User: The target is ubiquitin-40S ribosomal protein S31 from Anaeramoeba flamelloides.

Target sequence: MKIYIITERARTITLEVADSTEIMHIKLQIMINEGTPIELQKIVFNEEELEENRTLKSYNIVNESTLYLFRLERQVGEADMTDERKVFETFENL

Starting nanobody: QVQLQESGGGLVQAGGSLRLSCAASGTTVSINSMGWYRQAPGKEREFVATILSNGNTYYADSVKGRFTISRDNAKNTVYLQMNSLKPEDTAVYYCAVTLSGRPPILYWGQGTQVTVSS

Computed backbone of the complex, before any changes:
């Protein structure tokens, strides 16, 4: 299925995904396309911020749904971000 | 037909404040995502702030803590309060509304110039 992301740079990008796709994979695709680090991505659908370990289906995201990308500010002195960035696990589960 | 009219731009010294207004017609600001974007000469258009229909707000890192987006549903108008302005805030500021579509379509106002002098 096809979804649209309106990015923080006023661009619309299109992703081809499955309804079983997890939000972490969406964030990875955005990083590849836009360069925005995964830990700085906030994705919103239907006015709800999406959690990385849930699927598109669990949010009722369907073909041609529109999502919003907002960029978070990196905070100095925060904990190690590796726990928030289990990207390789997402790749292994595709 | 969707129409967005920005106002409130101008010339201001660094450290100053401006309030931008975006009056909307042909759409309702309370049921759409409304936002502000800006474009400086020679740069890409960039996100500044958005307000969602539920009232949640989001800001670009570069303006967080200095700019505030708000709306007045009775006047069908969105505002951008810009405080502690810096020369790098100099740009044309655009109001935008996102309409559903395949792909979605952003409607833009004509823009209002903000110039921050040092």

Reply: All structures and outcomes here are computed predictions, and real binding may differ.

User: With S53->A/G101->Y/L106->N, would the binder hold the target more firmly?

Reply: No, less firmly, the predictions say. Originally, binder S53 hydrogen-bonds to target E47, and L106 rests on target I6. The variant cannot be placed reliably, but losing a hydroxyl and putting a polar amide against isoleucine could both hurt.

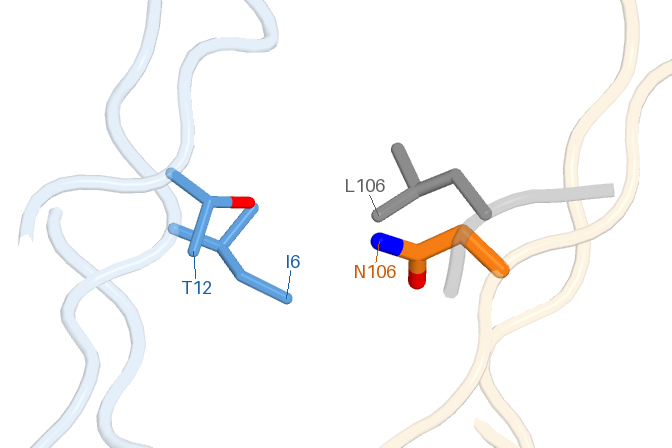
L106->N near target I6 and T12, overlaid on the earlier pose, with the old side chain gray, the new orange and the target blue. These views use one predicted model apiece and draw its polar contacts as dashes; the discussion ignores those that don't recur across predictions.

User: Does T50->N/Y58->N/P104->V make a stronger or weaker binder?

Reply: Weaker, as modelled. Binder T50 and Y58 share target F70, while P104 lies across target Y4, I6, T12 and T66. No dependable pose emerges; the asparagines may be too polar for that phenylalanine.

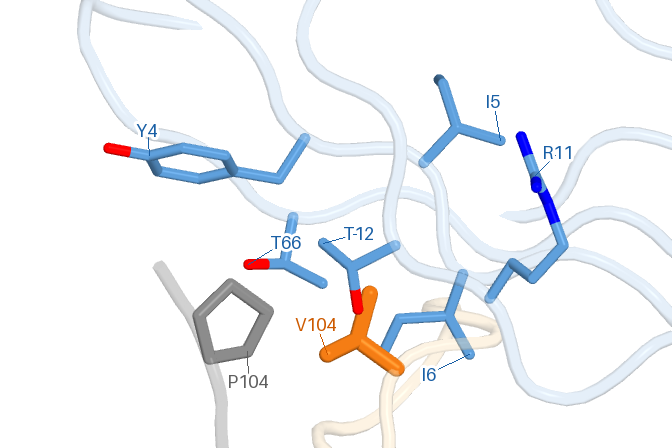
P104->V on the earlier pose, near target Y4, I6, T12 and T66.

User: Is T50->I/R102->W likely to hurt the interaction?

Reply: Yes, it is predicted to. Larger hydrophobic groups replace the binder's contacts with target F70 and E64. Their placement is uncertain, though tryptophan cannot complement glutamate's charge as arginine can.

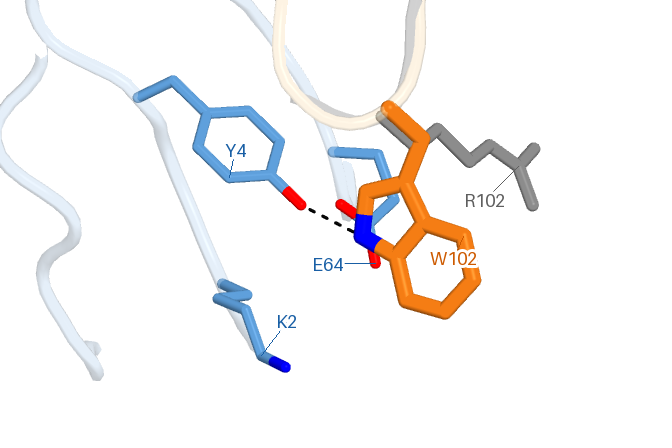
R102->W near target K2, Y4 and E64.

User: Does G101->R/R102->N/P104->M enhance binding?

Reply: No, predicted binding falls. This stretch of the binder's CDR3 loop meets target E64 and the strand surface around I6. Replacing glycine and proline may reshape it, but there is no trustworthy pose to check.

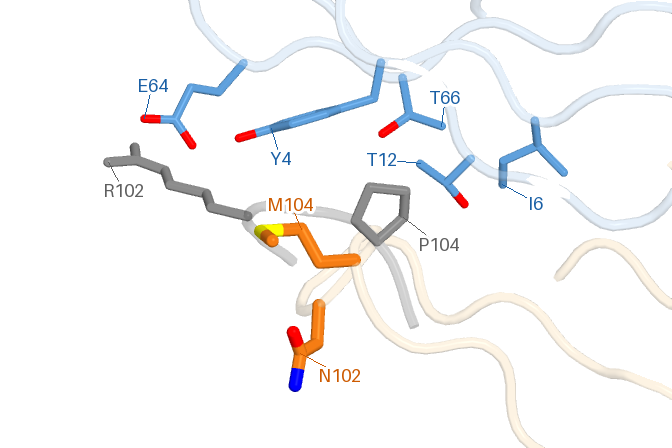
P104->M/R102->N on the earlier pose, near target Y4, I6 and E64.

User: Would N56->S/T98->V give a firmer hold?

Reply: No, the expected hold is about the same, so the starting design remains the baseline. Binder S56 sits more fully against target E47, and V98 keeps target I6 but leaves Y68. Binder L52 picks up that tyrosine while S53 loses its hydrogen bond, so gains and losses may cancel.

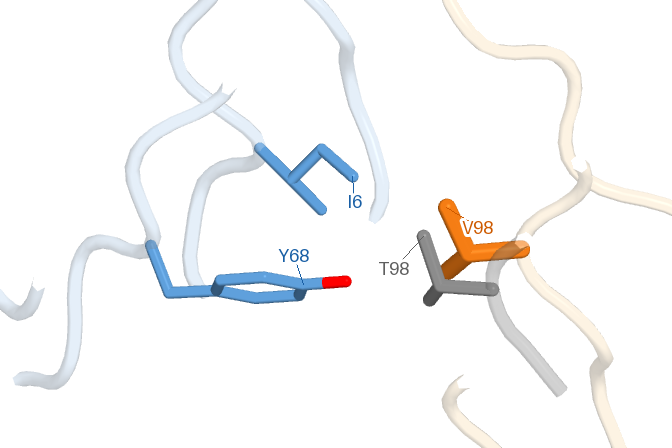
T98->V near target I6 and Y68.

User: Would you call S33->R/L52->F stronger or weaker?

Reply: Stronger in the predictions, and it becomes the baseline. Binder R33 still meets target Y68, and F52 still meets target E47. Larger side chains may fill the space better, but the contacts don't explain the gain.

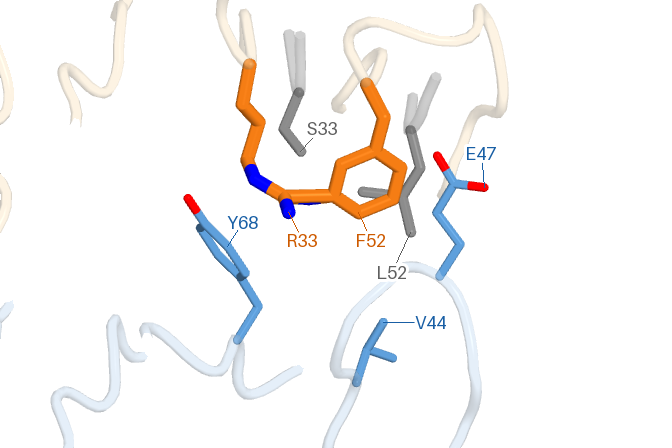
L52->F/S33->R near target V44, E47 and Y68.

User: Could R33->S/F52->L/G101->Y harm the interaction?

Reply: Yes, harm is expected, and the pose is unresolved. This undoes the previous gain at target Y68 and E47, and adds a bulky ring where binder G101 only grazes target Y4.

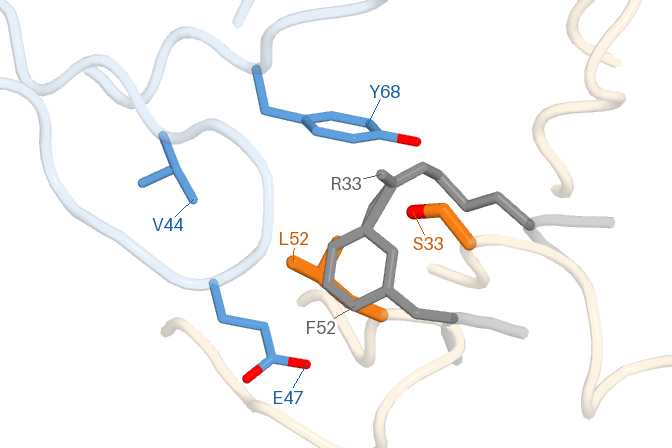
F52->L/R33->S near target V44, E47 and Y68.

User: Does T28->S/R33->S/L106->Y improve binding?

Reply: No, it reduces computed binding. Binder T28 has no lasting contact, whereas R33 touches target Y68 and L106 covers target I6 and A10. The latter changes are likelier causes, though no clear pose confirms it.

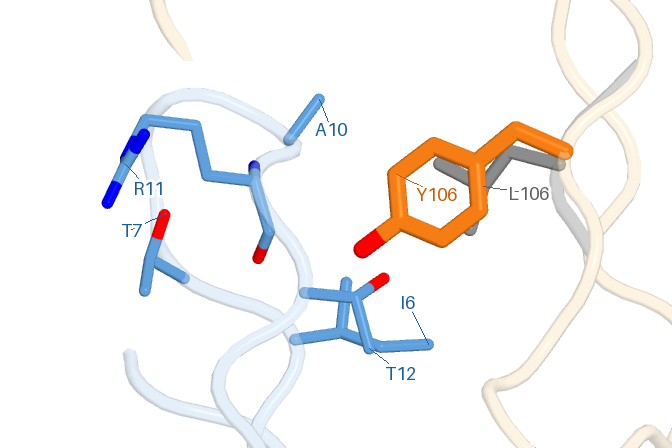
L106->Y on the earlier pose, near target I6, A10 and T12.

User: Would the binder grip more tightly with R33->P/Y58->E?

Reply: No, about as tightly in the model, so the baseline stays. Binder P33 retains target Y68. Binder E58 gives up target V44 and a hydrogen bond to the E47 backbone, but keeps F70 and forms a salt bridge with K42, which may compensate.

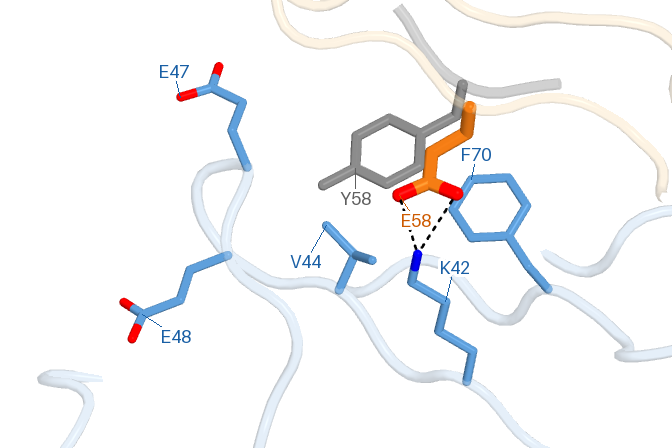
Y58->E near target K42, V44, E47 and F70.

User: Is N54->F/S100->E/L106->W a stronger or weaker binder?

Reply: Stronger, by prediction, and all three changes carry forward. Binder W106 keeps target I6 and A10 and adds a hydrogen bond to T12. Binder F54 hydrogen-bonds to target E47 through its backbone, while E100 makes no consistent contact. No single change can take the credit.

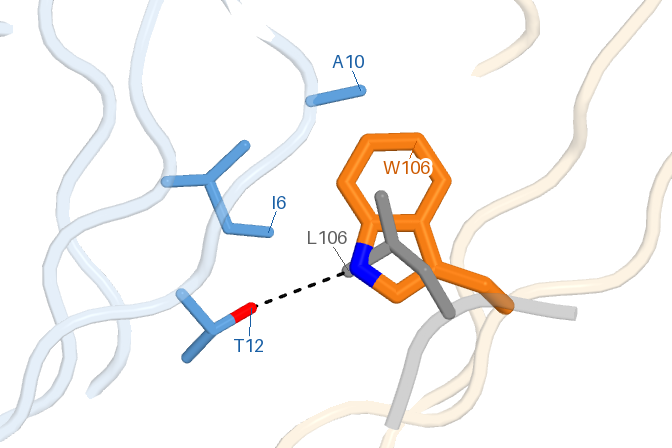
L106->W near target I6, A10 and T12.

User: Is R33->T/Y58->L likely to hurt?

Reply: Yes, the predicted loss is large. In the baseline, R33 meets target Y68, and Y58 spans target K42, V44 and F70. Shorter side chains may not reach across this patch, although their new contacts are unknown.

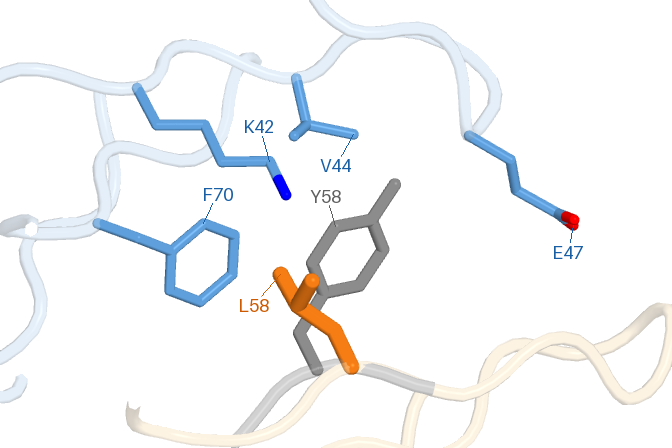
Y58->L near target K42, V44, E47 and F70.

User: Does R102->D/P104->S/W106->L enhance binding?

Reply: No, modelled binding drops sharply, with no settled pose. Binder R102 has a salt bridge to target E64, which aspartate would probably repel. Serine may cover target Y4 and I6 less well than proline, and leucine cannot make tryptophan's hydrogen bond to target T12.

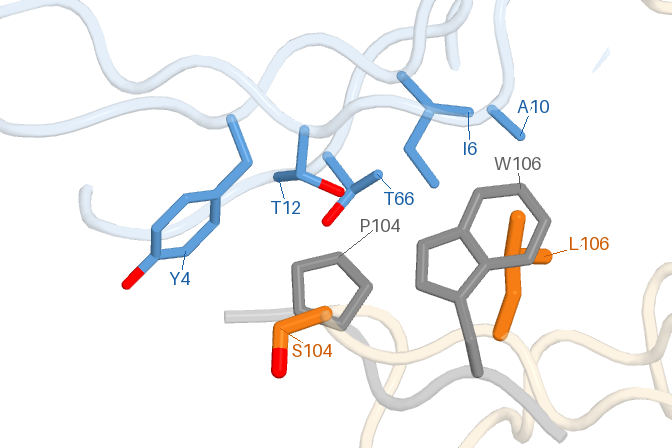
P104->S/W106->L on the earlier pose, near target Y4, I6, A10 and T12.

User: Would V29->I/F52->I/W106->R hold on more firmly?

Reply: No, far less firmly, as computed. Binder V29 lies off the interface, but F52 nestles against target E47, Y68 and F70, and W106 against target I6 and A10. The new arrangement is uncertain; losing the phenyl ring and putting charge on a nonpolar patch are both plausible costs.

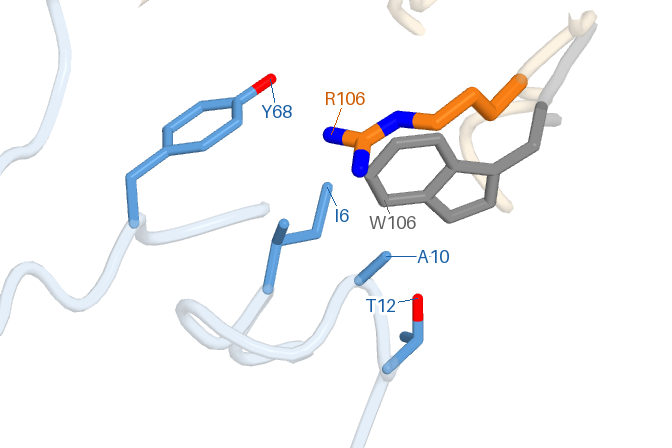
W106->R on the earlier pose, near target I6, A10 and T12.

User: Is F54->K alone stronger or weaker?

Reply: Stronger in the model, making it the new baseline. Like phenylalanine, binder K54 leans on target E47 and hydrogen-bonds to it through its backbone. With contacts unchanged, the benefit may come from positive charge beside the target's acidic E47, E48 and E49.

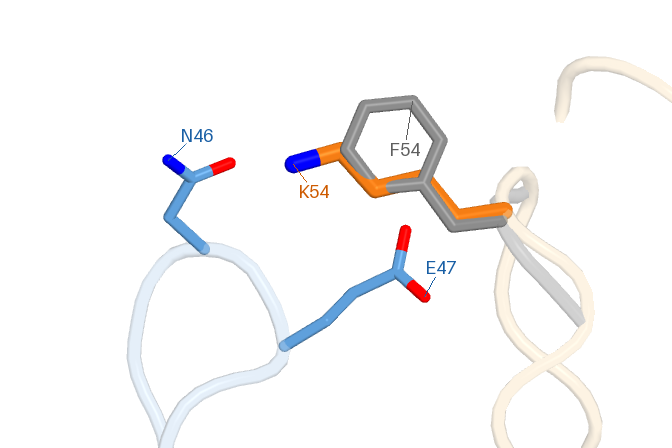
F54->K near target N46 and E47.

User: Would F52->Y hurt the interaction?

Reply: Yes, severely, according to the predictions. Only a hydroxyl is added, yet the binder has no convincing placement. The ring's site among target E47, Y68 and F70 may not accommodate an extra polar group.

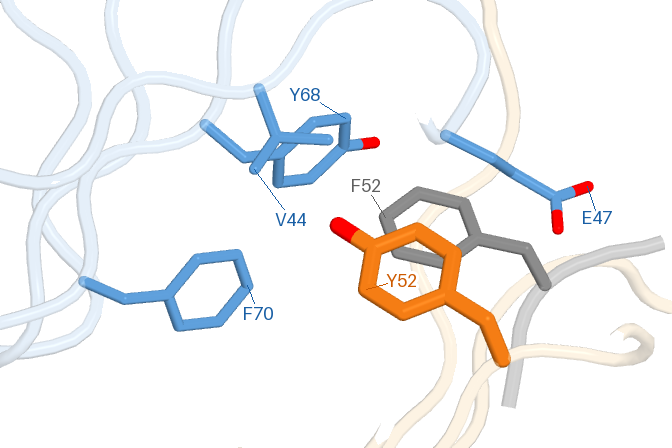
F52->Y near target V44, E47, Y68 and F70.

User: Does F52->Y/S53->I improve binding?

Reply: No, it greatly reduces expected binding. Binder Y52 keeps phenylalanine's neighbors, I53 bonds to target E47 through its backbone in place of serine's hydroxyl, and W106 loses its bond to target T12. These shifts hardly explain the drop, but the previous design implicates tyrosine.

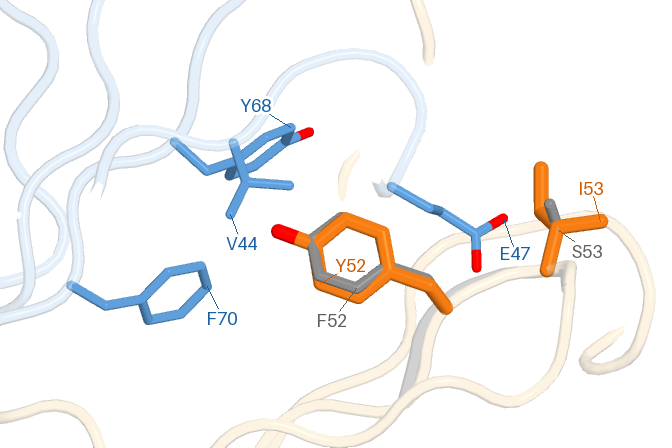
F52->Y/S53->I near target E47, Y68 and F70, with the old binder overlaid on the new pose.

User: With R33->E/N56->S/G101->I, would the hold be firmer?

Reply: No, it is predicted to loosen. Binder E33 keeps target Y68 and S56 still bonds to target E47, but S53 loses its bond there, and I101 loses glycine's faint contact with target Y4. Added negative charge may be unwelcome near the target's acidic loop.

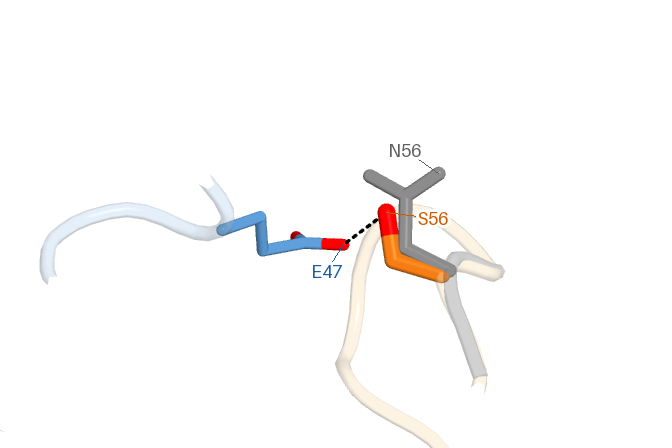
N56->S near target E47.

User: Would you call S53->R/G101->S/W106->L stronger or weaker?

Reply: Much stronger, as predicted, and it becomes the baseline. Binder R53 trades serine's side-chain bond to target E47 for a backbone one, and its charge may suit that loop. Binder S101 brushes target T66, and E100 now meets target T66 and hydrogen-bonds to Y68. Binder L106 covers target I6 and A10 without bonding to T12, so that bond appears dispensable.

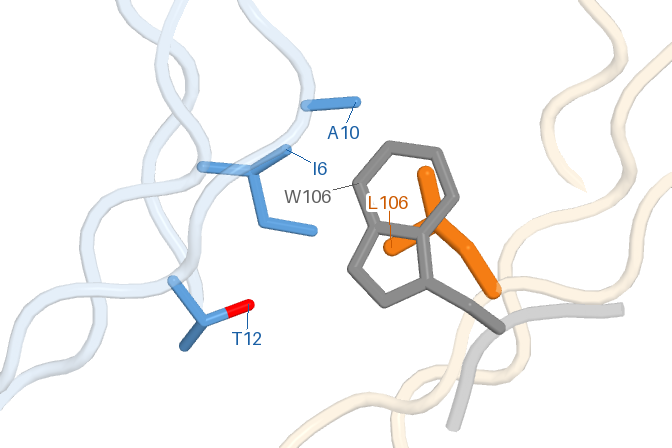
W106->L near target I6, A10 and T12.

User: Which design is best overall?

Reply: That last one, predicted to bind far better than the start. It carries S33->R/L52->F/S53->R/N54->K/S100->E/G101->S.

Final sequence: QVQLQESGGGLVQAGGSLRLSCAASGTTVSINRMGWYRQAPGKEREFVATIFRKGNTYYADSVKGRFTISRDNAKNTVYLQMNSLKPEDTAVYYCAVTLESRPPILYWGQGTQVTVSS

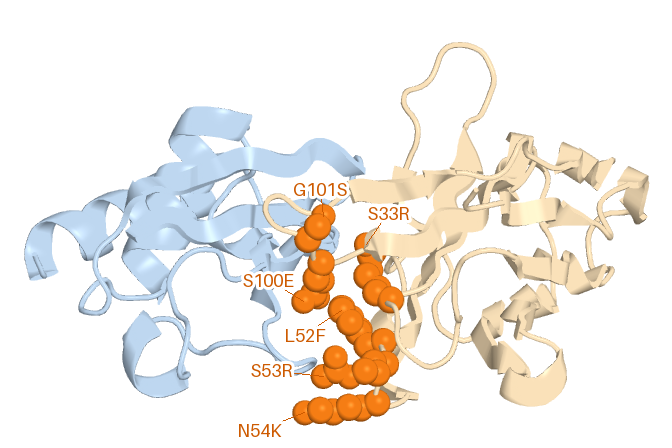
The final complex, with the target pale blue, the binder pale orange and changed side chains as orange spheres.

User: What does this target want from a binder?

Reply: The predictions favor hydrophobic cover for its strands and positive charge beside its acidic loop. Binder F52 and Y58 supply rings against target V44 and F70, P104 spans target Y4 and I6, and leucine or tryptophan at binder 106 covers target I6 and A10. Binder R53, K54 and N56 hydrogen-bond to target E47, though only lysine's benefit is isolated. Binder R33 and E100 meet target Y68, R102 meets target E64, and framework F47 pairs with the backbone of target E8.

The clearest thing to avoid is tyrosine at binder 52. Less certainly, because the changes come in groups, the predictions disfavor replacing binder T50, R102 or P104, putting asparagine or arginine at 106, and shortening Y58 without a compensating salt bridge.